The binder covers a stretch of beta strands on toluene monooxygenase from Nostocales, along with neighbouring loops and two histidines on a helix. The binder is a nanobody, and both chains are numbered sequentially, with no antibody scheme. All structures and binding effects here are predictions, not experimental findings.

Target sequence, possibly a single domain: MATIPLMAGFRGDFALILAFVENTDTMDVVAQKVAHHVIGKRLPSKKASMKVKHNERVLESHVTVAQANIQPQDYIEVFYDE

Starting nanobody: EVQLVESGGGVVQPGGSLRLSCAASGFTFSFLWSSWVRQAPGKGPEWVSSIRDSDGLTLYADSVKGRFTISRDNSKNTLYLQMNSLRPEDTALYYCAKEEEDGSVLLDYSSQGTLVTVSS

Each candidate alters the parent sequence, meaning the best design so far. Residues belong to the binder unless marked as the target's.

## Candidate 1

Gly103 pairs backbones with target Phe20, while Ser104 touches target Ala19 and hydrogen-bonds to target His37. Does Gly103Tyr + Ser104Trp sacrifice binding strength?

Result: Yes, predicted strength is sacrificed. Tyr103 finds no steady partner and Trp104 only grazes the strand. The two rings probably crowd out the original hydrogen bonds.

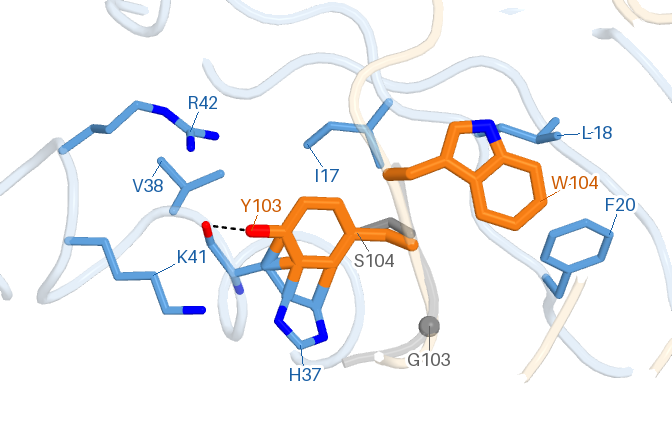
Gly103Tyr + Ser104Trp, with old side chains gray, new ones orange, and target residues including Leu18, Phe20 and His37 blue. The close-ups each come from a single predicted structure, whose polar contacts are dashed; some don't hold up in repeat predictions, and the text doesn't count them.

## Candidate 2

Glu101 hydrogen-bonds to target His36 and forms a salt bridge with target Lys41; Gly103 and Ser104 hold target Phe20 and His37. How does Glu101Asp + Gly103Tyr + Ser104Tyr affect the bound state?

Result: Its predicted stability is about unaltered, and the parent stays. The shorter Asp101 scarcely reaches its partners and Tyr103 has none. Tyr104 may compensate by packing against target Ile17 and His37 and hydrogen-bonding to the latter.

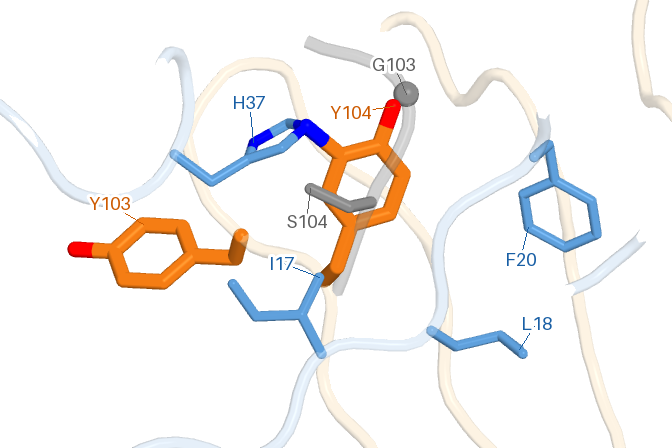
Gly103Tyr + Ser104Tyr beside target Ile17, Phe20 and His37.

## Candidate 3

Trp33 rests on target Thr3 and Phe20, and Arg52 brushes that threonine. Leu107 touches target Leu16 and Leu18, pairing backbones with the former. Is Trp33Tyr + Arg52Phe + Leu107Ile a predicted improvement?

Result: No, a large step backward. No reliable binding arrangement emerges. Disturbed hydrophobic packing is plausible, but no single change can be blamed.

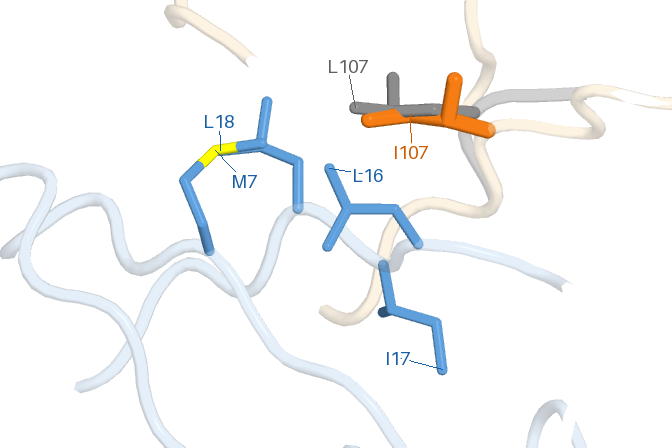
Leu107Ile beside target Met7, Leu16 and Leu18.

## Candidate 4

Ser104 contacts target Ala19 and His37, while Val105 packs and pairs backbones with target Leu18. Does Ser104Met + Val105Ile sacrifice binding strength?

Result: No, predicted strength improves, and this becomes the parent sequence. Met104 takes over target Leu18, and Ile105 moves to target Ala15. Backbone bonds to target Phe20 and Leu16 now come from Asp102 and Leu106. The loop appears to slip by one residue, perhaps because flexible methionine suits the hydrophobic strand.

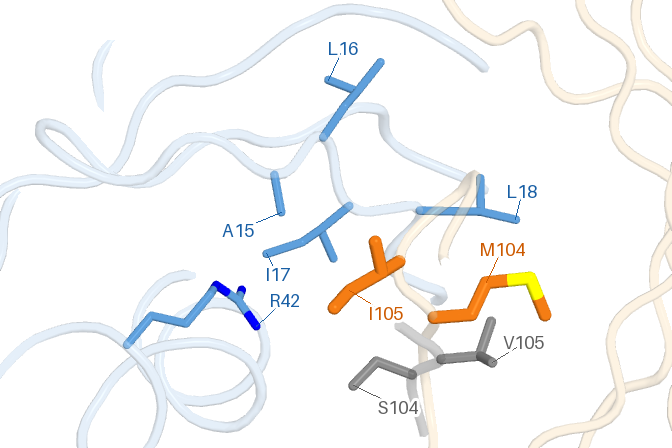
Ser104Met + Val105Ile beside target Ala15 and Leu18.

## Candidate 5

Ser30 and Glu100 have no steady partners, and Ile105 touches target Ala15. What does Ser30Gly + Glu100Asp + Ile105Phe do to the bound state?

Result: It is predicted to be destabilised. Phe105 reaches target Ala15 and Arg42, but hydrogen bonds to target Thr3 and Phe20 give way to others. The larger ring may displace the loop.

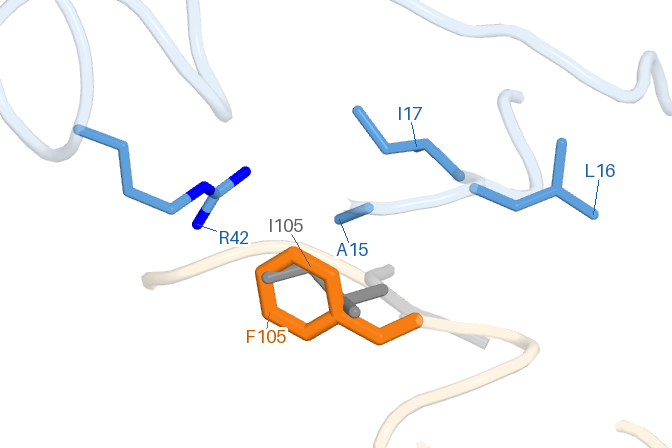
Ile105Phe beside target Ala15 and Arg42.

## Candidate 6

Leu57 grazes target Thr3, Gly103 lies lightly between the target's strand and His37, and Ile105 meets target Ala15. Is Leu57Phe + Gly103Arg + Ile105Val expected to improve on the parent?

Result: No, a large step backward. None of the new residues makes firm contact, and Asp102 and Met104 lose their backbone bonds, suggesting disrupted strand pairing.

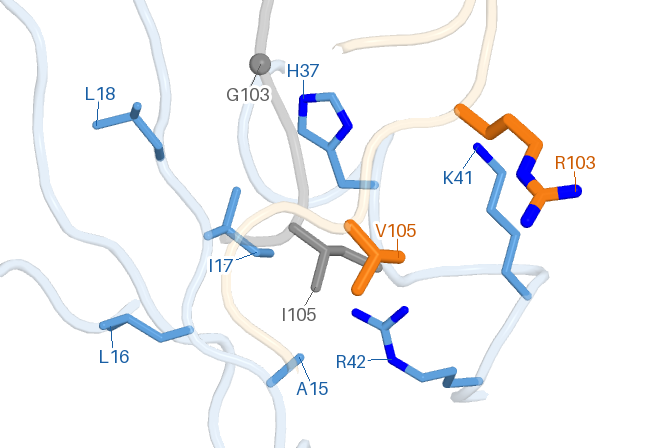
Gly103Arg + Ile105Val near target Ala15, Leu18 and His37.

## Candidate 7

Trp33 covers target Thr3 and Phe20, and Glu101 hydrogen-bonds to target His36 and His37. Leu106 lies against target Met7, Leu16 and Leu18. Does Trp33Gln + Glu101His + Leu106Trp sacrifice binding strength?

Result: Yes, the predicted loss is large. The binder cannot be placed with confidence, possibly because three well-connected side chains change at once.

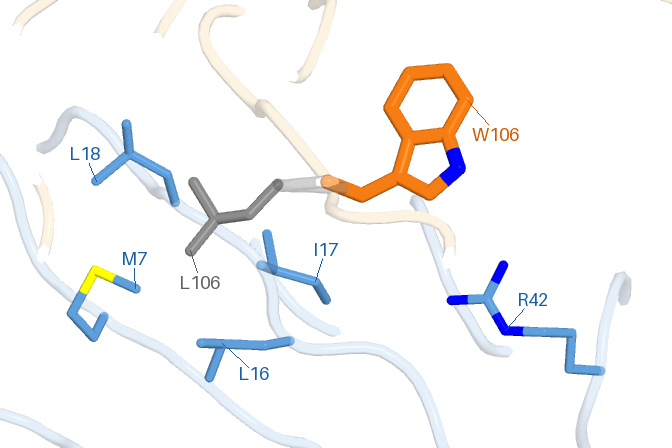
Leu106Trp beside target Met7, Leu16 and Leu18.

## Candidate 8

Ser35 skims target Leu18 and Phe20, Leu59 touches target Pro5 and Phe20, and Leu106 occupies the patch around target Leu16. How does Ser35Phe + Leu59Ile + Leu106Gly affect the bound state?

Result: It is greatly destabilised in the prediction, with no dependable pose. Glycine removes a hydrophobic anchor, and phenylalanine may crowd the interface.

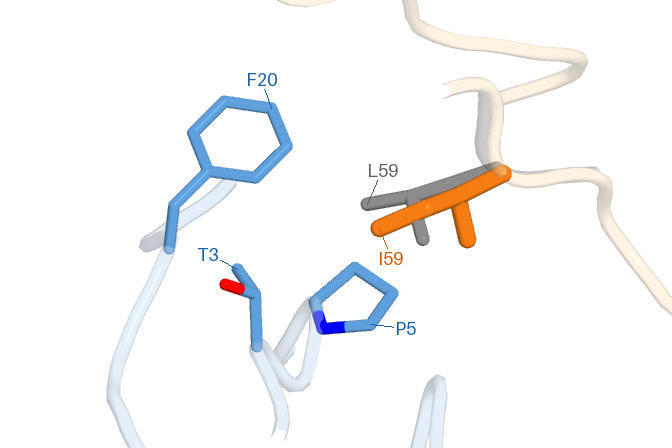
Leu59Ile overlaid on the parent's pose, near target Thr3, Pro5 and Phe20.

## Candidate 9

Arg52 hydrogen-bonds to target Thr3 and Glu101 to both helix histidines, while Gly103 brushes the target's strand and His37. Is Arg52His + Glu101His + Gly103Ile a predicted improvement?

Result: No, a large step backward. Ile103 gains packing with target Ala19, Phe20 and His37, but the hydrogen bonds from 52 and 101 vanish and Leu106 releases target Leu16. Those losses apparently outweigh the gain.

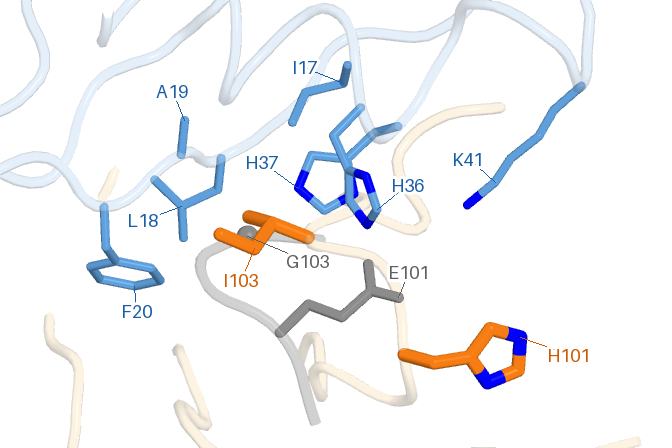
Glu101His + Gly103Ile beside target Phe20, His36 and His37.

## Candidate 10

Leu32 has no lasting contact, and Ile105 sits on target Ala15. Does Leu32Tyr + Ile105Phe sacrifice binding strength?

Result: Yes, predicted strength falls. Tyr32 stays unengaged, Phe105 moves to target Leu18 and Phe20, and Arg52 loses its hydrogen bond. A second setback with Phe105 suggests that this ring fits the loop poorly.

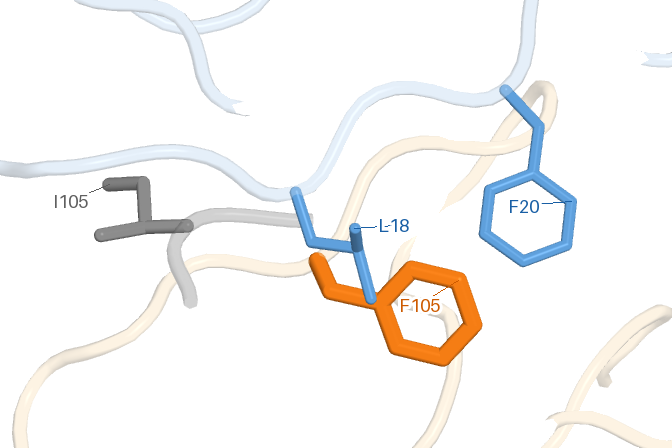
Ile105Phe beside target Leu18 and Phe20.

## Candidate 11

Arg52 bonds to target Thr3, and Ile105 touches target Ala15. Asp102 pairs backbones with target Phe20 and forms a salt bridge with target Lys33. What does Arg52Thr + Asp102Ser + Ile105Val do to the bound state?

Result: It is predicted to be strongly destabilised. Losing two charged side chains may matter, but there is no trustworthy pose to inspect.

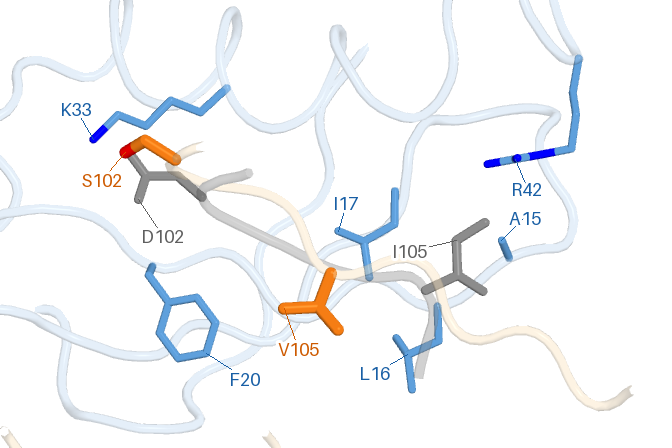
Asp102Ser + Ile105Val overlaid on the parent's pose, near target Ala15, Phe20 and Lys33.

## Candidate 12

Ser30, Glu100 and Leu107 all lack steady contacts in this parent. Is Ser30Gly + Glu100Asp + Leu107Glu expected to improve on it?

Result: Yes, an improvement, and all three changes carry forward. Glu107 lies against target Leu16, Asp100 grazes target His37, and Glu99 gains a hydrogen bond to that histidine; Gly30 remains unengaged. Candidate 5 shares the first two changes, so the difference lies in adding Glu107, keeping Ile105, or both.

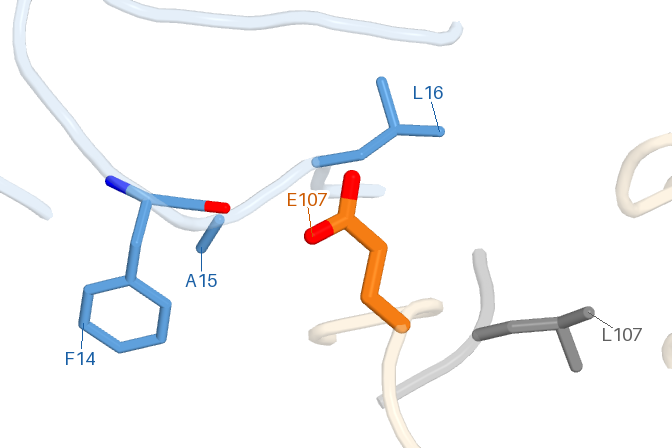
Leu107Glu beside target Phe14, Ala15 and Leu16.

## Candidate 13

Leu32, Thr58 and Asp108 make no sustained contact with the target. Does Leu32Tyr + Thr58Ile + Asp108Asn sacrifice binding strength?

Result: No, predicted strength improves, giving a new parent sequence. The replacements also lack steady partners, so the contacts do not explain the gain.

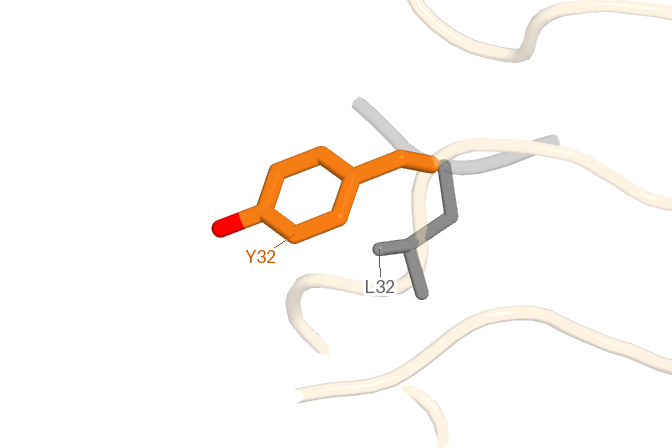
Leu32Tyr, with no target residue near enough to draw.

## Candidate 14

Glu101 and Gly103 now make backbone hydrogen bonds to target His37, while Leu106 covers target Met7 and Leu16 through Leu18. How does Glu101Arg + Gly103Glu + Leu106Ile affect the bound state?

Result: The modelled bound state is greatly destabilised. Ile106 keeps most contacts and Glu103 touches target His37, but Arg101 disengages and backbone bonds to target His37 and Arg42 disappear. Charge reversal near the target's basic residues, or lost glycine flexibility, could be responsible.

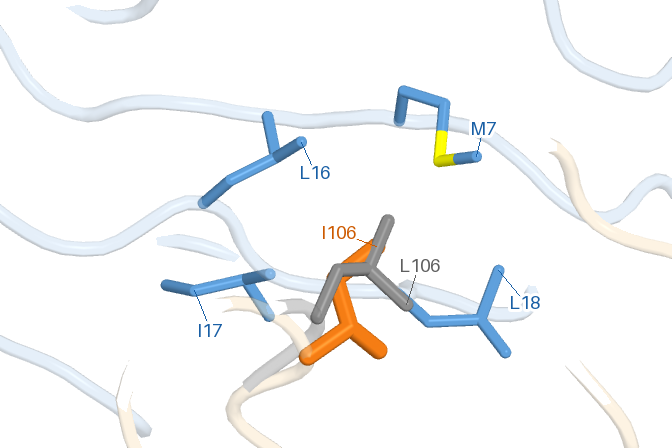
Leu106Ile beside target Met7, Leu16, Ile17 and Leu18.

## Candidate 15

Ser50 sits against target Phe20, Arg52 skims target Thr3 and Glu22, and Gly103 bonds to target His37. Is Ser50Trp + Arg52Thr + Gly103Thr a predicted improvement?

Result: No, a large step backward, without a convincing pose. Positions 50 and 103 may lack room for these side chains.

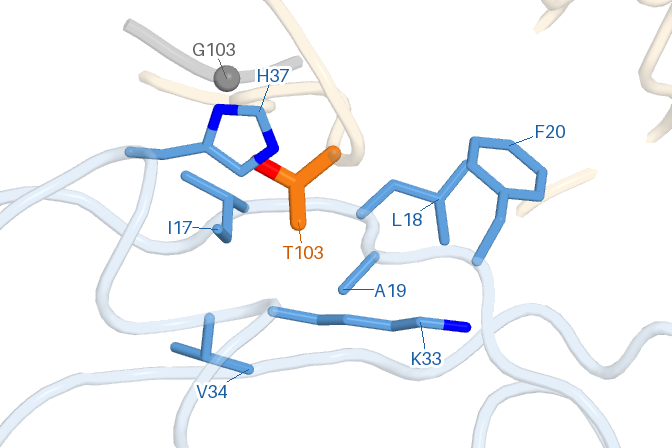
Gly103Thr overlaid on the parent's pose, near target Ala19, Phe20 and His37.

## Candidate 16

Trp33 spans target Thr3 and Phe20, and Asp102 makes a backbone hydrogen bond to target Arg42. Does Trp33Ile + Asp102Tyr sacrifice binding strength?

Result: Yes, predicted strength drops sharply. Ile33 retains only target Phe20. Tyr102 pairs backbones with that residue and touches target Lys33, but Glu99 and Asp100 lose their bonds to target His37. The new contacts seem unable to replace the tryptophan ring and the hold on the helix.

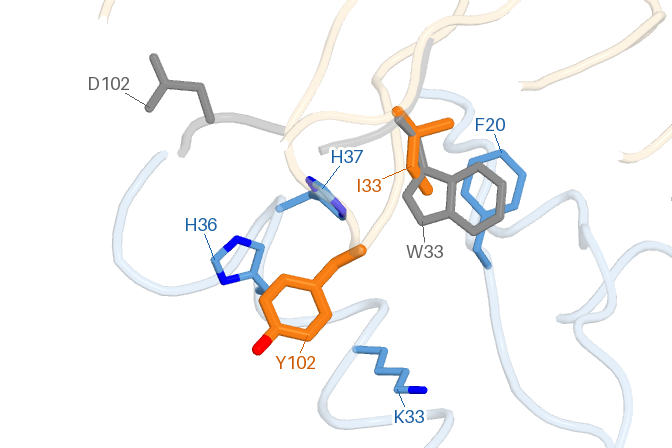
Trp33Ile + Asp102Tyr near target Phe20, Lys33 and His37.

## What does this target want?

Candidate 13 is the best overall, predicted to bind far better than the start. It carries Ser30Gly + Leu32Tyr + Thr58Ile + Glu100Asp + Ser104Met + Val105Ile + Leu107Glu + Asp108Asn.

Final sequence: EVQLVESGGGVVQPGGSLRLSCAASGFTFGFYWSSWVRQAPGKGPEWVSSIRDSDGLILYADSVKGRFTISRDNSKNTLYLQMNSLRPEDTALYYCAKEDEDGMILENYSSQGTLVTVSS

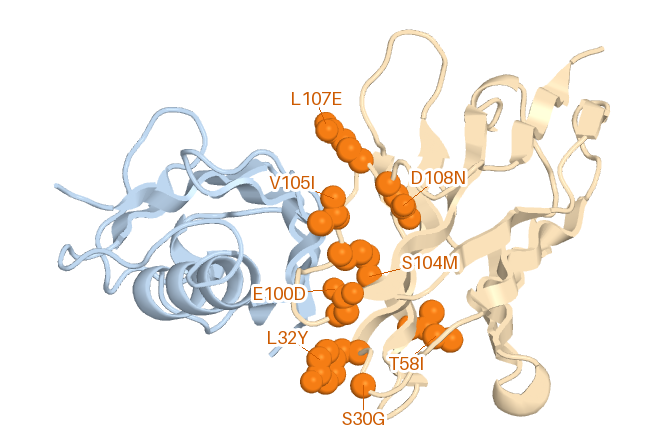
The final complex, target pale blue and binder pale orange, with side chains that differ from the start as orange spheres.

The predictions favour a loop that pairs backbones with the target's strand and covers it with non-aromatic hydrophobic side chains: Met104 on target Leu18 and Phe20, Ile105 on target Ala15, and Leu106 around target Met7 and Leu16. Alongside, aromatic Trp33 and Trp47, small Ser50 and aliphatic Leu59 cover target Thr3, Pro5, Leu18 and Phe20.

They also favour an acidic run from 99 to 102, followed by Gly103, which holds target His37 and Arg42 largely through backbone hydrogen bonds.

They generally disfavour replacing Trp33, Gly103 or Leu106, removing the acid at 101 or 102, and placing large rings at 35, 50 or 105. Because these changes come in combinations, each warning is an inference, and one combination does tolerate Tyr103.